# Side-chain substitutions in a nanobody against a C_GCAxxG_C_C family protein

How does a binder fit a surface where acidic, basic and nonpolar side chains lie close together? It has to cover the nonpolar ones without stranding a charge away from water. That is the problem at this mostly helical site on a C_GCAxxG_C_C family protein from a Spirochaetales bacterium. All structures and binding effects described here are computed, not measured.

Target sequence: MTDTYIQRVHALRAKKYNCAQAVACTFSEEAGLEEELLFQIMEGFGGGMGGHEATCGALSGAVAIISMLTSKGRIEANTKALTYERVSSLAKGFKEKARSLVCREILGEDDGKILLGCEDCIDEAVILVSEFLAGLKK

Starting nanobody (VHH): EVQLVESGGGLVQAGGSLRLSCVASGITKEDGALAWYRQPPGNERDWVATISKLRIFYADSVKGRFTVSRDNAKNTLYLQMNSLEPEDTATYYCWDFHRGIWGQGTLVTVSS

Computed backbone of the complex, before any changes:
Amino acid sequence: MTDTYIQRVHALRAKKYNCAQAVACTFSEEAGLEEELLFQIMEGFGGGMGGHEATCGALSGAVAIISMLTSKGRIEANTKALTYERVSSLAKGFKEKARSLVCREILGEDDGKILLGCEDCIDEAVILVSEFLAGLKK
Amino acid sequence: EVQLVESGGGLVQAGGSLRLSCVASGITKEDGALAWYRQPPGNERDWVATISKLRIFYADSVKGRFTVSRDNAKNTLYLQMNSLEPEDTATYYCWDFHRGIWGQGTLVTVSS
């Protein structure tokens, strides 16, 4: 199903969704969330939280989906440790390709050396979530 | 001002081949992703293929028949289309993800 998710994220990018919106909204059905709600929530995470100084928006979108698929939404369900384990694994996989988690660093704004382009970051984030979803089917 | 110009479209019989080109004019910085989309008559624009620094992706409907490539020295994106079917009839557009711009399109008509 990775090809299906790649097709979805490219369609959303062509509609000018930002990196966080595109990644998260690709999985709106799987997360059981309305696309409009995810669009609103994730808008502020694009562009490294608006100024390139924070977490890559593509990664943020993937984290939101992993969290939604993992958390039970209440303290007594005790899902924090599992959520952190899954998100940490996702972030590690992302960093292997992007070499950083920080938007400004990935884009080369500090030293002129681009580590990975935004569209590759988006596609890698989608691949990681797709692989996570495939793992859940066991 | 960056503009994308597609060319190479035309009329071709089923089973035939065409090679589309998309030339970027103006100032471009090409480590970014480029894509082909197509719009069949009376339908929405559909994704066809993407090429980026790390990966090449194809829509299921064109896998094995179409090949995307790029020549960065010429600022040109290519789409080699083989084994064309009537369902491939569409206007083909190139898309620059970084700049958020479309070309004007080139028409491909596949007759049976």

Numbering runs sequentially along each chain, not by an antibody scheme. Of the nanobody's three binding loops, CDR1 touches target Glu119, CDR2 lies around target Asp120 and Glu124, and CDR3 meets target residues from His10 to Lys16. The framework also contributes. Each step modifies the best design so far and is compared with it.

## Step 1: Phe97→Tyr

Phe97→Tyr in CDR3 decreases predicted affinity. The phenylalanine rests against target His10, Arg13 and Glu119. Tyrosine adds only a hydroxyl, which may be hard to accommodate there, but the variant cannot be placed reliably enough to tell. Phe97 stays.

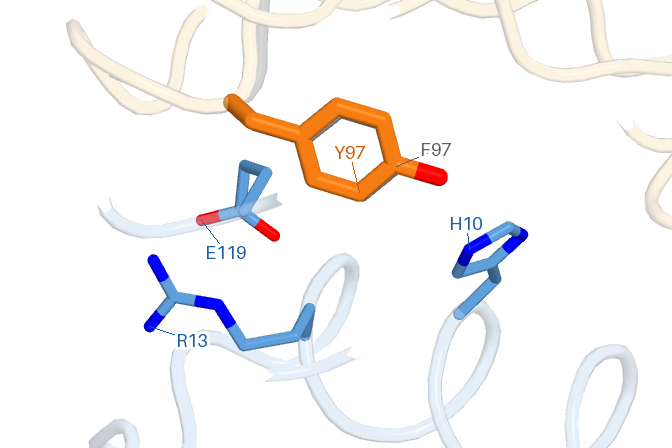
Phe97→Tyr overlaid on the earlier pose, with the old side chain gray, the new one orange, and target His10, Arg13 and Glu119 blue. Throughout, dashed lines are the polar contacts of just the one model drawn; the description keeps to bonds found in a majority of the models.

## Step 2: Leu54→Ile and Arg55→Val

Together, Leu54→Ile and Arg55→Val in CDR2 lower predicted affinity. The leucine lies against target Leu116, Asp120 and Glu124, while the arginine forms a salt bridge with Glu124 and touches Ile127. Valine cannot make that bridge, but the variant's position is uncertain and neither substitution is isolated. Both are dropped.

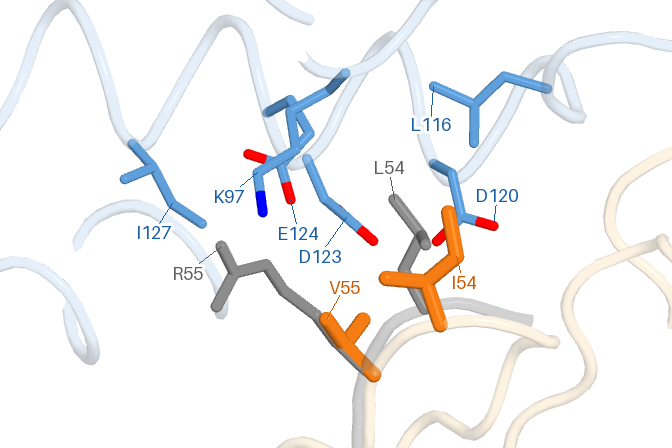
Leu54→Ile and Arg55→Val overlaid on the earlier pose, near target Leu116, Asp120, Glu124 and Ile127.

## Step 3: Gly100→Glu

With Gly100→Glu in CDR3, predicted affinity increases greatly. Glycine offers only a backbone hydrogen bond to target Lys16. Glutamate instead lies along Lys16 and forms a salt bridge with target Arg13, and binder Phe97 gains a backbone hydrogen bond to that arginine. A negative charge seems well suited to this basic patch. Glu100 is carried forward.

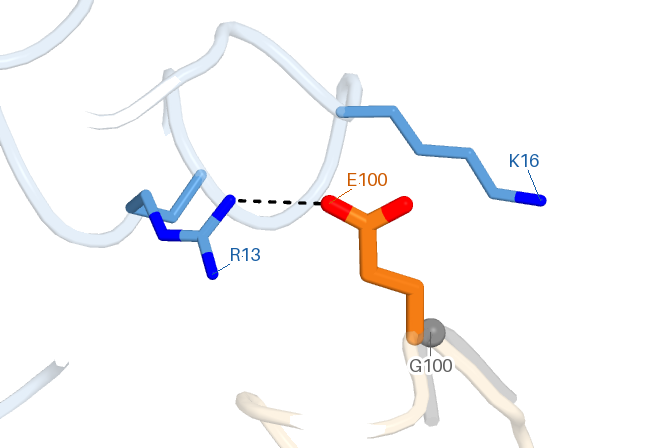
Gly100→Glu beside target Arg13 and Lys16.

## Step 4: Lys29→Ser and Asp31→His

The CDR1 pair Lys29→Ser and Asp31→His increases predicted affinity. Neither original residue has a lasting contact with the target. Now the histidine leans on target Ile114, and the serine just grazes it. A ring plausibly suits that nonpolar side chain better than a carboxylate does, although the gain can only be assigned to the pair. Both are kept.

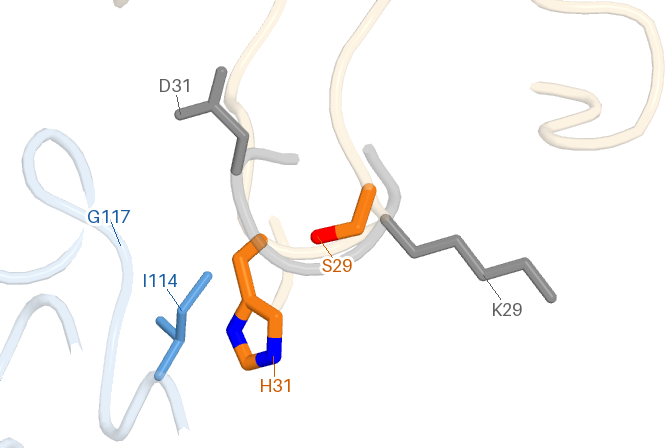
Lys29→Ser and Asp31→His with target Ile114 and Gly117.

## Step 5: Glu100→Tyr

Predicted affinity decreases sharply with Glu100→Tyr. Tyrosine touches target Arg13 and Lys16, but a hydrogen bond replaces the salt bridge to Arg13, and binder Phe97 loses its backbone bond to that residue. A bulky neutral ring is apparently a poor exchange for a complementary charge, so Glu100 remains.

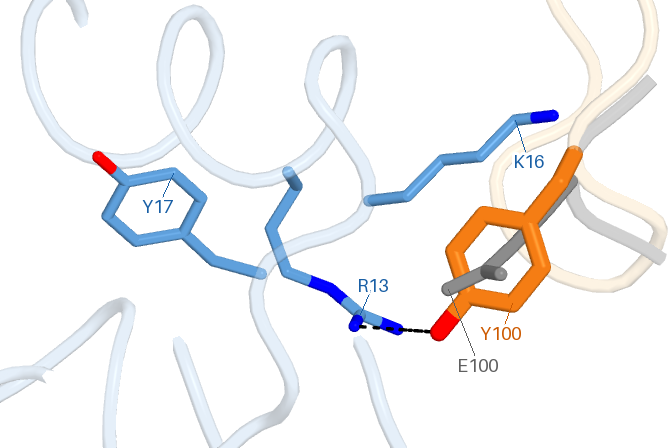
Glu100→Tyr with target Arg13, Lys16 and Tyr17.

## Step 6: His31→Tyr and Leu54→Tyr

Combining His31→Tyr in CDR1 with Leu54→Tyr in CDR2 causes a large decrease in predicted affinity. The histidine covers target Ile114, and the leucine now sits among target Lys97, Leu116, Asp120 and Glu124. Tyrosine might crowd either spot, but no dependable model of the complex emerges. Neither is retained.

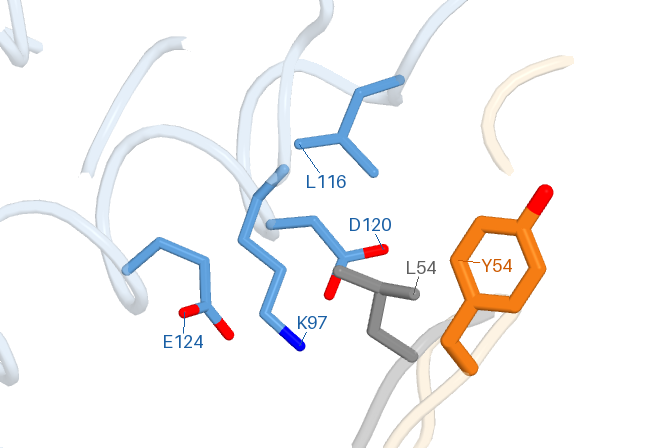
Leu54→Tyr superimposed on the earlier pose, with target Lys97, Leu116, Asp120 and Glu124.

## Step 7: Leu54→Asn

On its own, Leu54→Asn strongly decreases predicted affinity. Asparagine is close to leucine in size but polar. The variant's placement is unresolved, so the reason is an inference: target Leu116 and the carbon stretches of nearby charged side chains probably favor a nonpolar neighbor. The binder keeps Leu54.

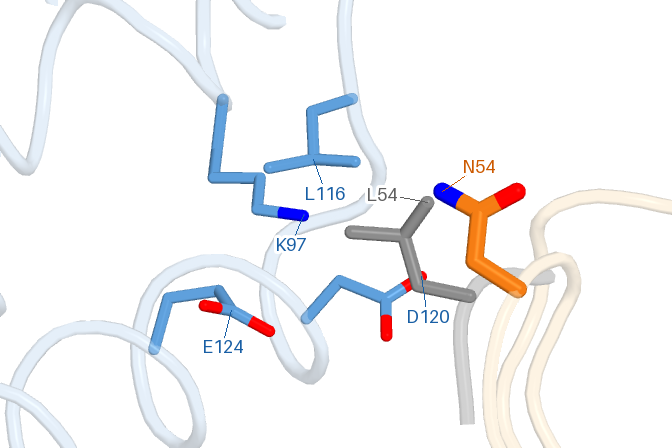
Leu54→Asn overlaid on the earlier pose, among target Lys97, Leu116, Asp120 and Glu124.

## Step 8: Glu100→Ala

Shortening a CDR3 side chain by Glu100→Ala decreases predicted affinity. Alanine still touches target Lys16 but cannot form the salt bridge to target Arg13. This suggests that the carboxylate supplies part of glutamate's benefit, and the glutamate is retained.

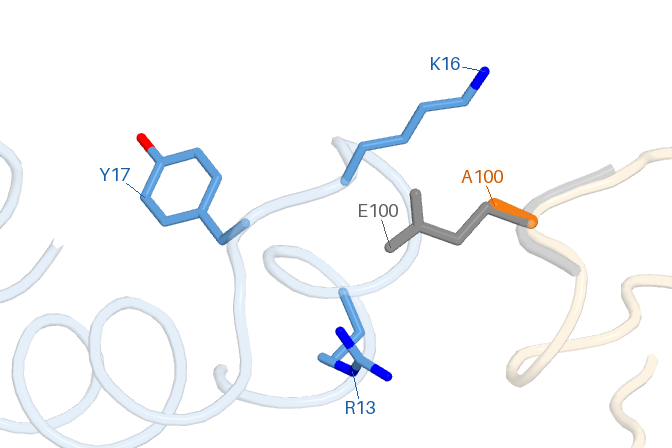
Glu100→Ala near target Arg13, Lys16 and Tyr17.

## Step 9: Phe97→Tyr

Made in a binder that now carries Ser29, His31 and Glu100, Phe97→Tyr decreases predicted affinity steeply. Either ring touches target His10, Arg13 and Glu119, and the backbone hydrogen bond to Arg13 persists, so the contacts do not explain the loss. Partly burying a hydroxyl without a partner is one possible cost. Phenylalanine stays.

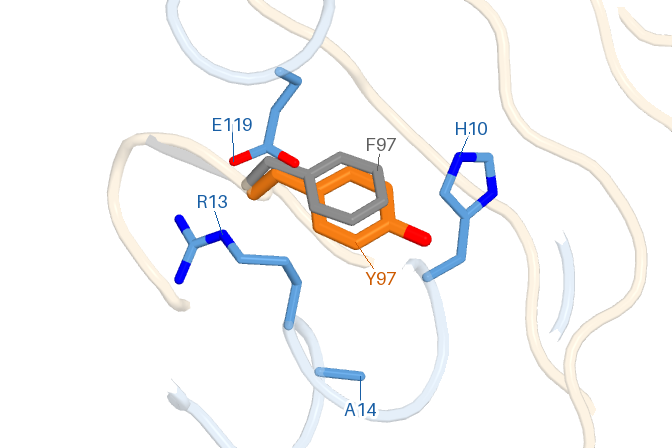
Phe97→Tyr among target His10, Arg13, Ala14 and Glu119.

## Step 10: Ala33→Tyr and Phe57→Arg

A large decrease in predicted affinity follows Ala33→Tyr in CDR1 and Phe57→Arg in CDR2. The small alanine abuts target Glu119, while the phenylalanine spans target Ile6, His10 and Asp123. The variant has no trustworthy bound arrangement. Crowding at the first site or charge at the second could be responsible, and both substitutions are discarded.

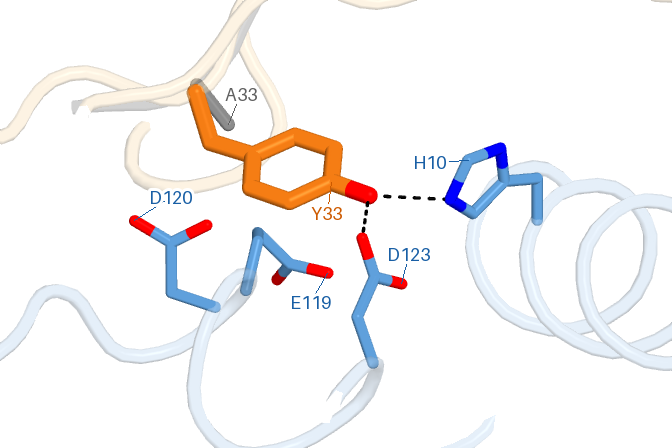
Ala33→Tyr with target His10, Glu119, Asp120 and Asp123.

## Step 11: Phe57→Leu

Phe57→Leu greatly decreases predicted affinity. Leucine keeps the contact with target Ile6 but no longer reaches His10 or Asp123. Nearby, binder Arg55 gains a salt bridge and a hydrogen bond to target Asp120, while binder Leu54 loses touch with target Glu124. Being nonpolar seems insufficient without the ring's breadth, and Phe57 is kept.

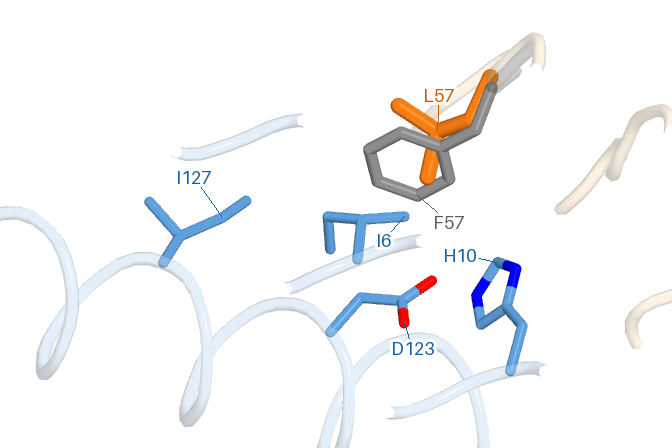
Phe57→Leu beside target Ile6, His10, Asp123 and Ile127.

## Step 12: Arg55→Asp

Reversing a CDR2 charge with Arg55→Asp sharply decreases predicted affinity. The arginine sits near the like charge of target Lys97, but it also pairs with target Glu124 and touches Ile127. Aspartate would probably face repulsion from Glu124 instead, though its actual position is uncertain. The arginine remains.

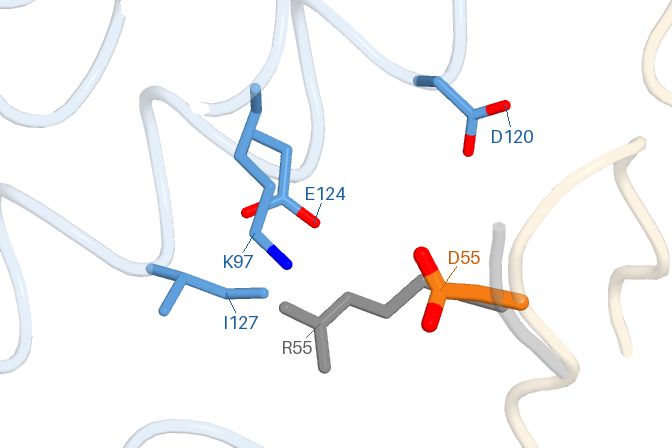
Arg55→Asp superimposed on the earlier pose, with target Lys97, Asp120, Glu124 and Ile127.

## Step 13: Phe57→Pro

With Phe57→Pro, predicted affinity falls far below that of the best design so far. The nanobody docks differently, and proline touches target Asp110 in place of Ile6, His10 and Asp123. Removing the aromatic ring while constraining the backbone may undo the original fit. The substitution is dropped.

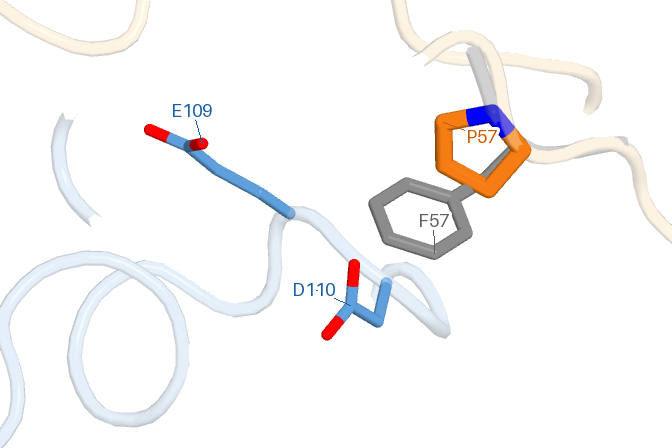
Phe57→Pro near target Glu109 and Asp110, with the previous binder overlaid on the new pose.

## Step 14: Ser29→Phe and Phe97→Trp

Ser29→Phe in CDR1 and Phe97→Trp in CDR3 together decrease predicted affinity greatly. The serine only brushes target Ile114, whereas binder Phe97 nestles among target His10, Arg13 and Glu119. Both replacements add bulk that may not fit, but without a reliable complex neither can be singled out. Both are set aside.

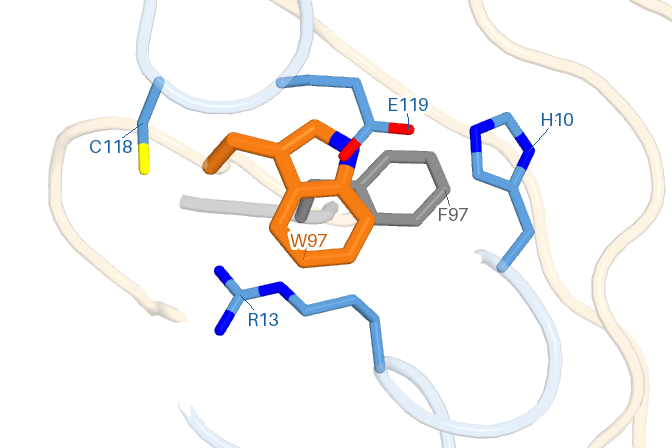
Phe97→Trp with target His10, Arg13, Cys118 and Glu119.

## Step 15: Gly32→Asp

Gly32→Asp in CDR1 increases predicted affinity. Neither residue touches the target consistently, so direct contacts offer no explanation. Aspartate might restrict a flexible loop or alter longer-range electrostatics. Asp32 joins the best design so far.

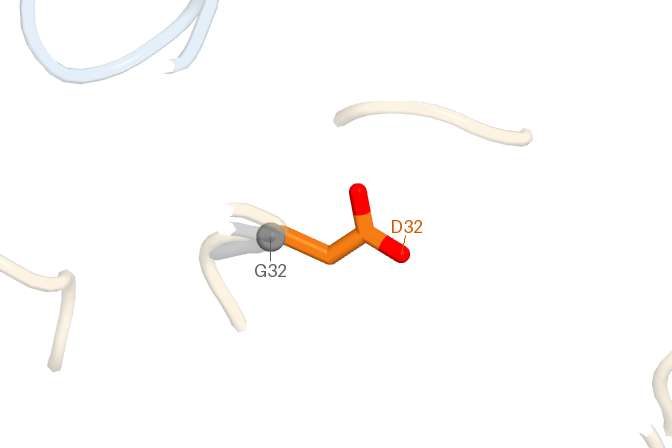
Gly32→Asp, with no target residue near enough to be drawn.

## Step 16: Glu100→Gln

Predicted affinity decreases with Glu100→Gln. Glutamine still lies against target Lys16, but target Arg13 loses both the salt bridge and its hydrogen bond to the backbone of binder Phe97. Because glutamine is nearly the same shape as glutamate, this is the clearest indication that the charge itself matters. Glu100 stays.

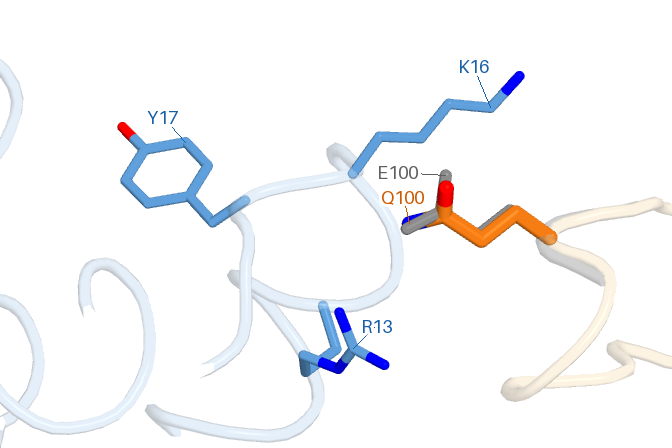
Glu100→Gln beside target Arg13, Lys16 and Tyr17.

## Step 17: Thr50→Tyr and Leu54→Lys

The CDR2 substitutions Thr50→Tyr and Leu54→Lys decrease predicted affinity. Tyrosine touches target His10 and Glu119 but lacks threonine's hydrogen bond to His10. Lysine forms a salt bridge with target Glu124 but gives up leucine's backbone bond to Asp120.

Elsewhere, binder Arg55 gains a salt bridge to target Asp120, while framework Tyr37 parts from target His10 and Ala14, and framework Trp47 from target Ile6. The new charge pairs apparently do not repay these losses, and neither substitution is kept.

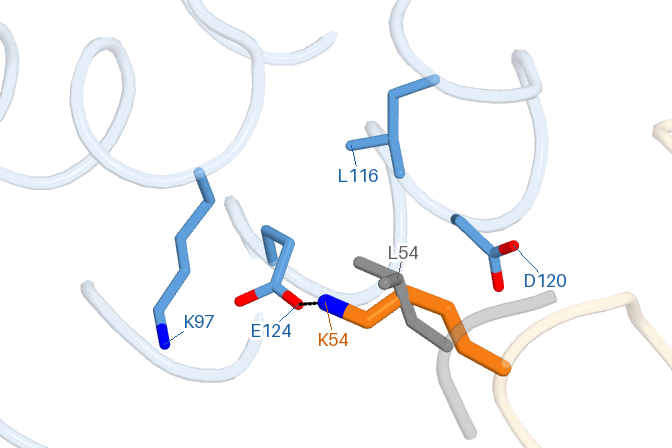
Leu54→Lys among target Lys97, Leu116, Asp120 and Glu124.

## Step 18: His31→Tyr and Ser52→His

Pairing His31→Tyr in CDR1 with Ser52→His in CDR2 brings a steep decrease in predicted affinity. Beforehand, binder His31 touches target Ile114 and the serine hydrogen-bonds to target Asp120. Larger side chains could disturb either contact, but the variant cannot be positioned with confidence and the cause stays open. Both are dropped.

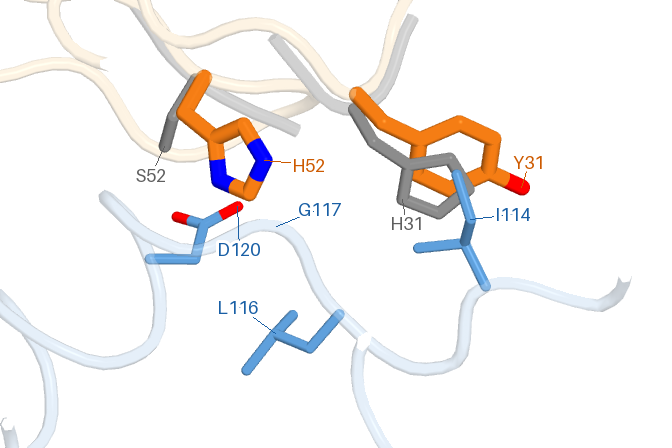
His31→Tyr and Ser52→His overlaid on the earlier pose, with target Ile114, Leu116, Gly117 and Asp120.

## The final design

The best design overall carries Lys29→Ser, Asp31→His, Gly32→Asp and Gly100→Glu. Its predicted affinity is far higher than the starting nanobody's, and its interface is modelled with confidence.

Final sequence: EVQLVESGGGLVQAGGSLRLSCVASGITSEHDALAWYRQPPGNERDWVATISKLRIFYADSVKGRFTVSRDNAKNTLYLQMNSLEPEDTATYYCWDFHREIWGQGTLVTVSS

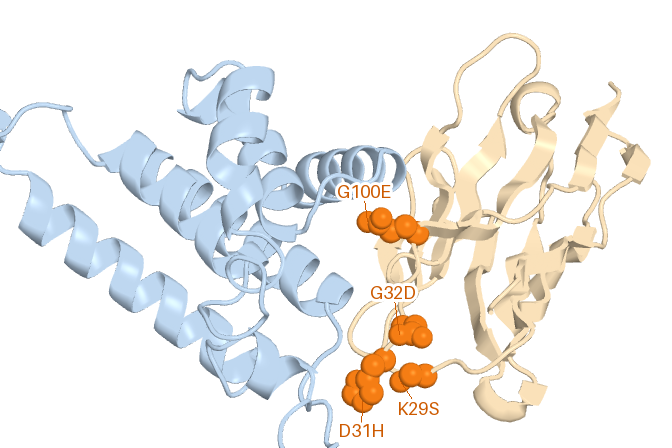
The final complex, with the target pale blue, the binder pale orange, and side chains that differ from the start as orange spheres.

## What this target wants from a binder

The predictions favor opposite charges in CDR3 and CDR2: binder Glu100 facing target Arg13 and Lys16, and binder Arg55 facing target Glu124. Around target His10 they favor phenylalanine at binder positions 57 and 97, and beside target Leu116, a nonpolar leucine at position 54. In CDR1, the Ser29 and His31 pair is preferred, as is Asp32, which has no lasting contact.

Supporting hydrogen bonds run from binder Tyr37, Trp47 and Thr50 to target His10, and from binder Ser52 and the CDR2 backbone to target Asp120, though their separate contributions are untested.

The predictions argue against neutralizing binder position 100, reversing the charge at 55, making 54 polar, removing the aromatic ring at 57, or adding a hydroxyl at 97. Larger residues at 33, 50 and 52 also fare poorly, but only paired substitutions support that caution.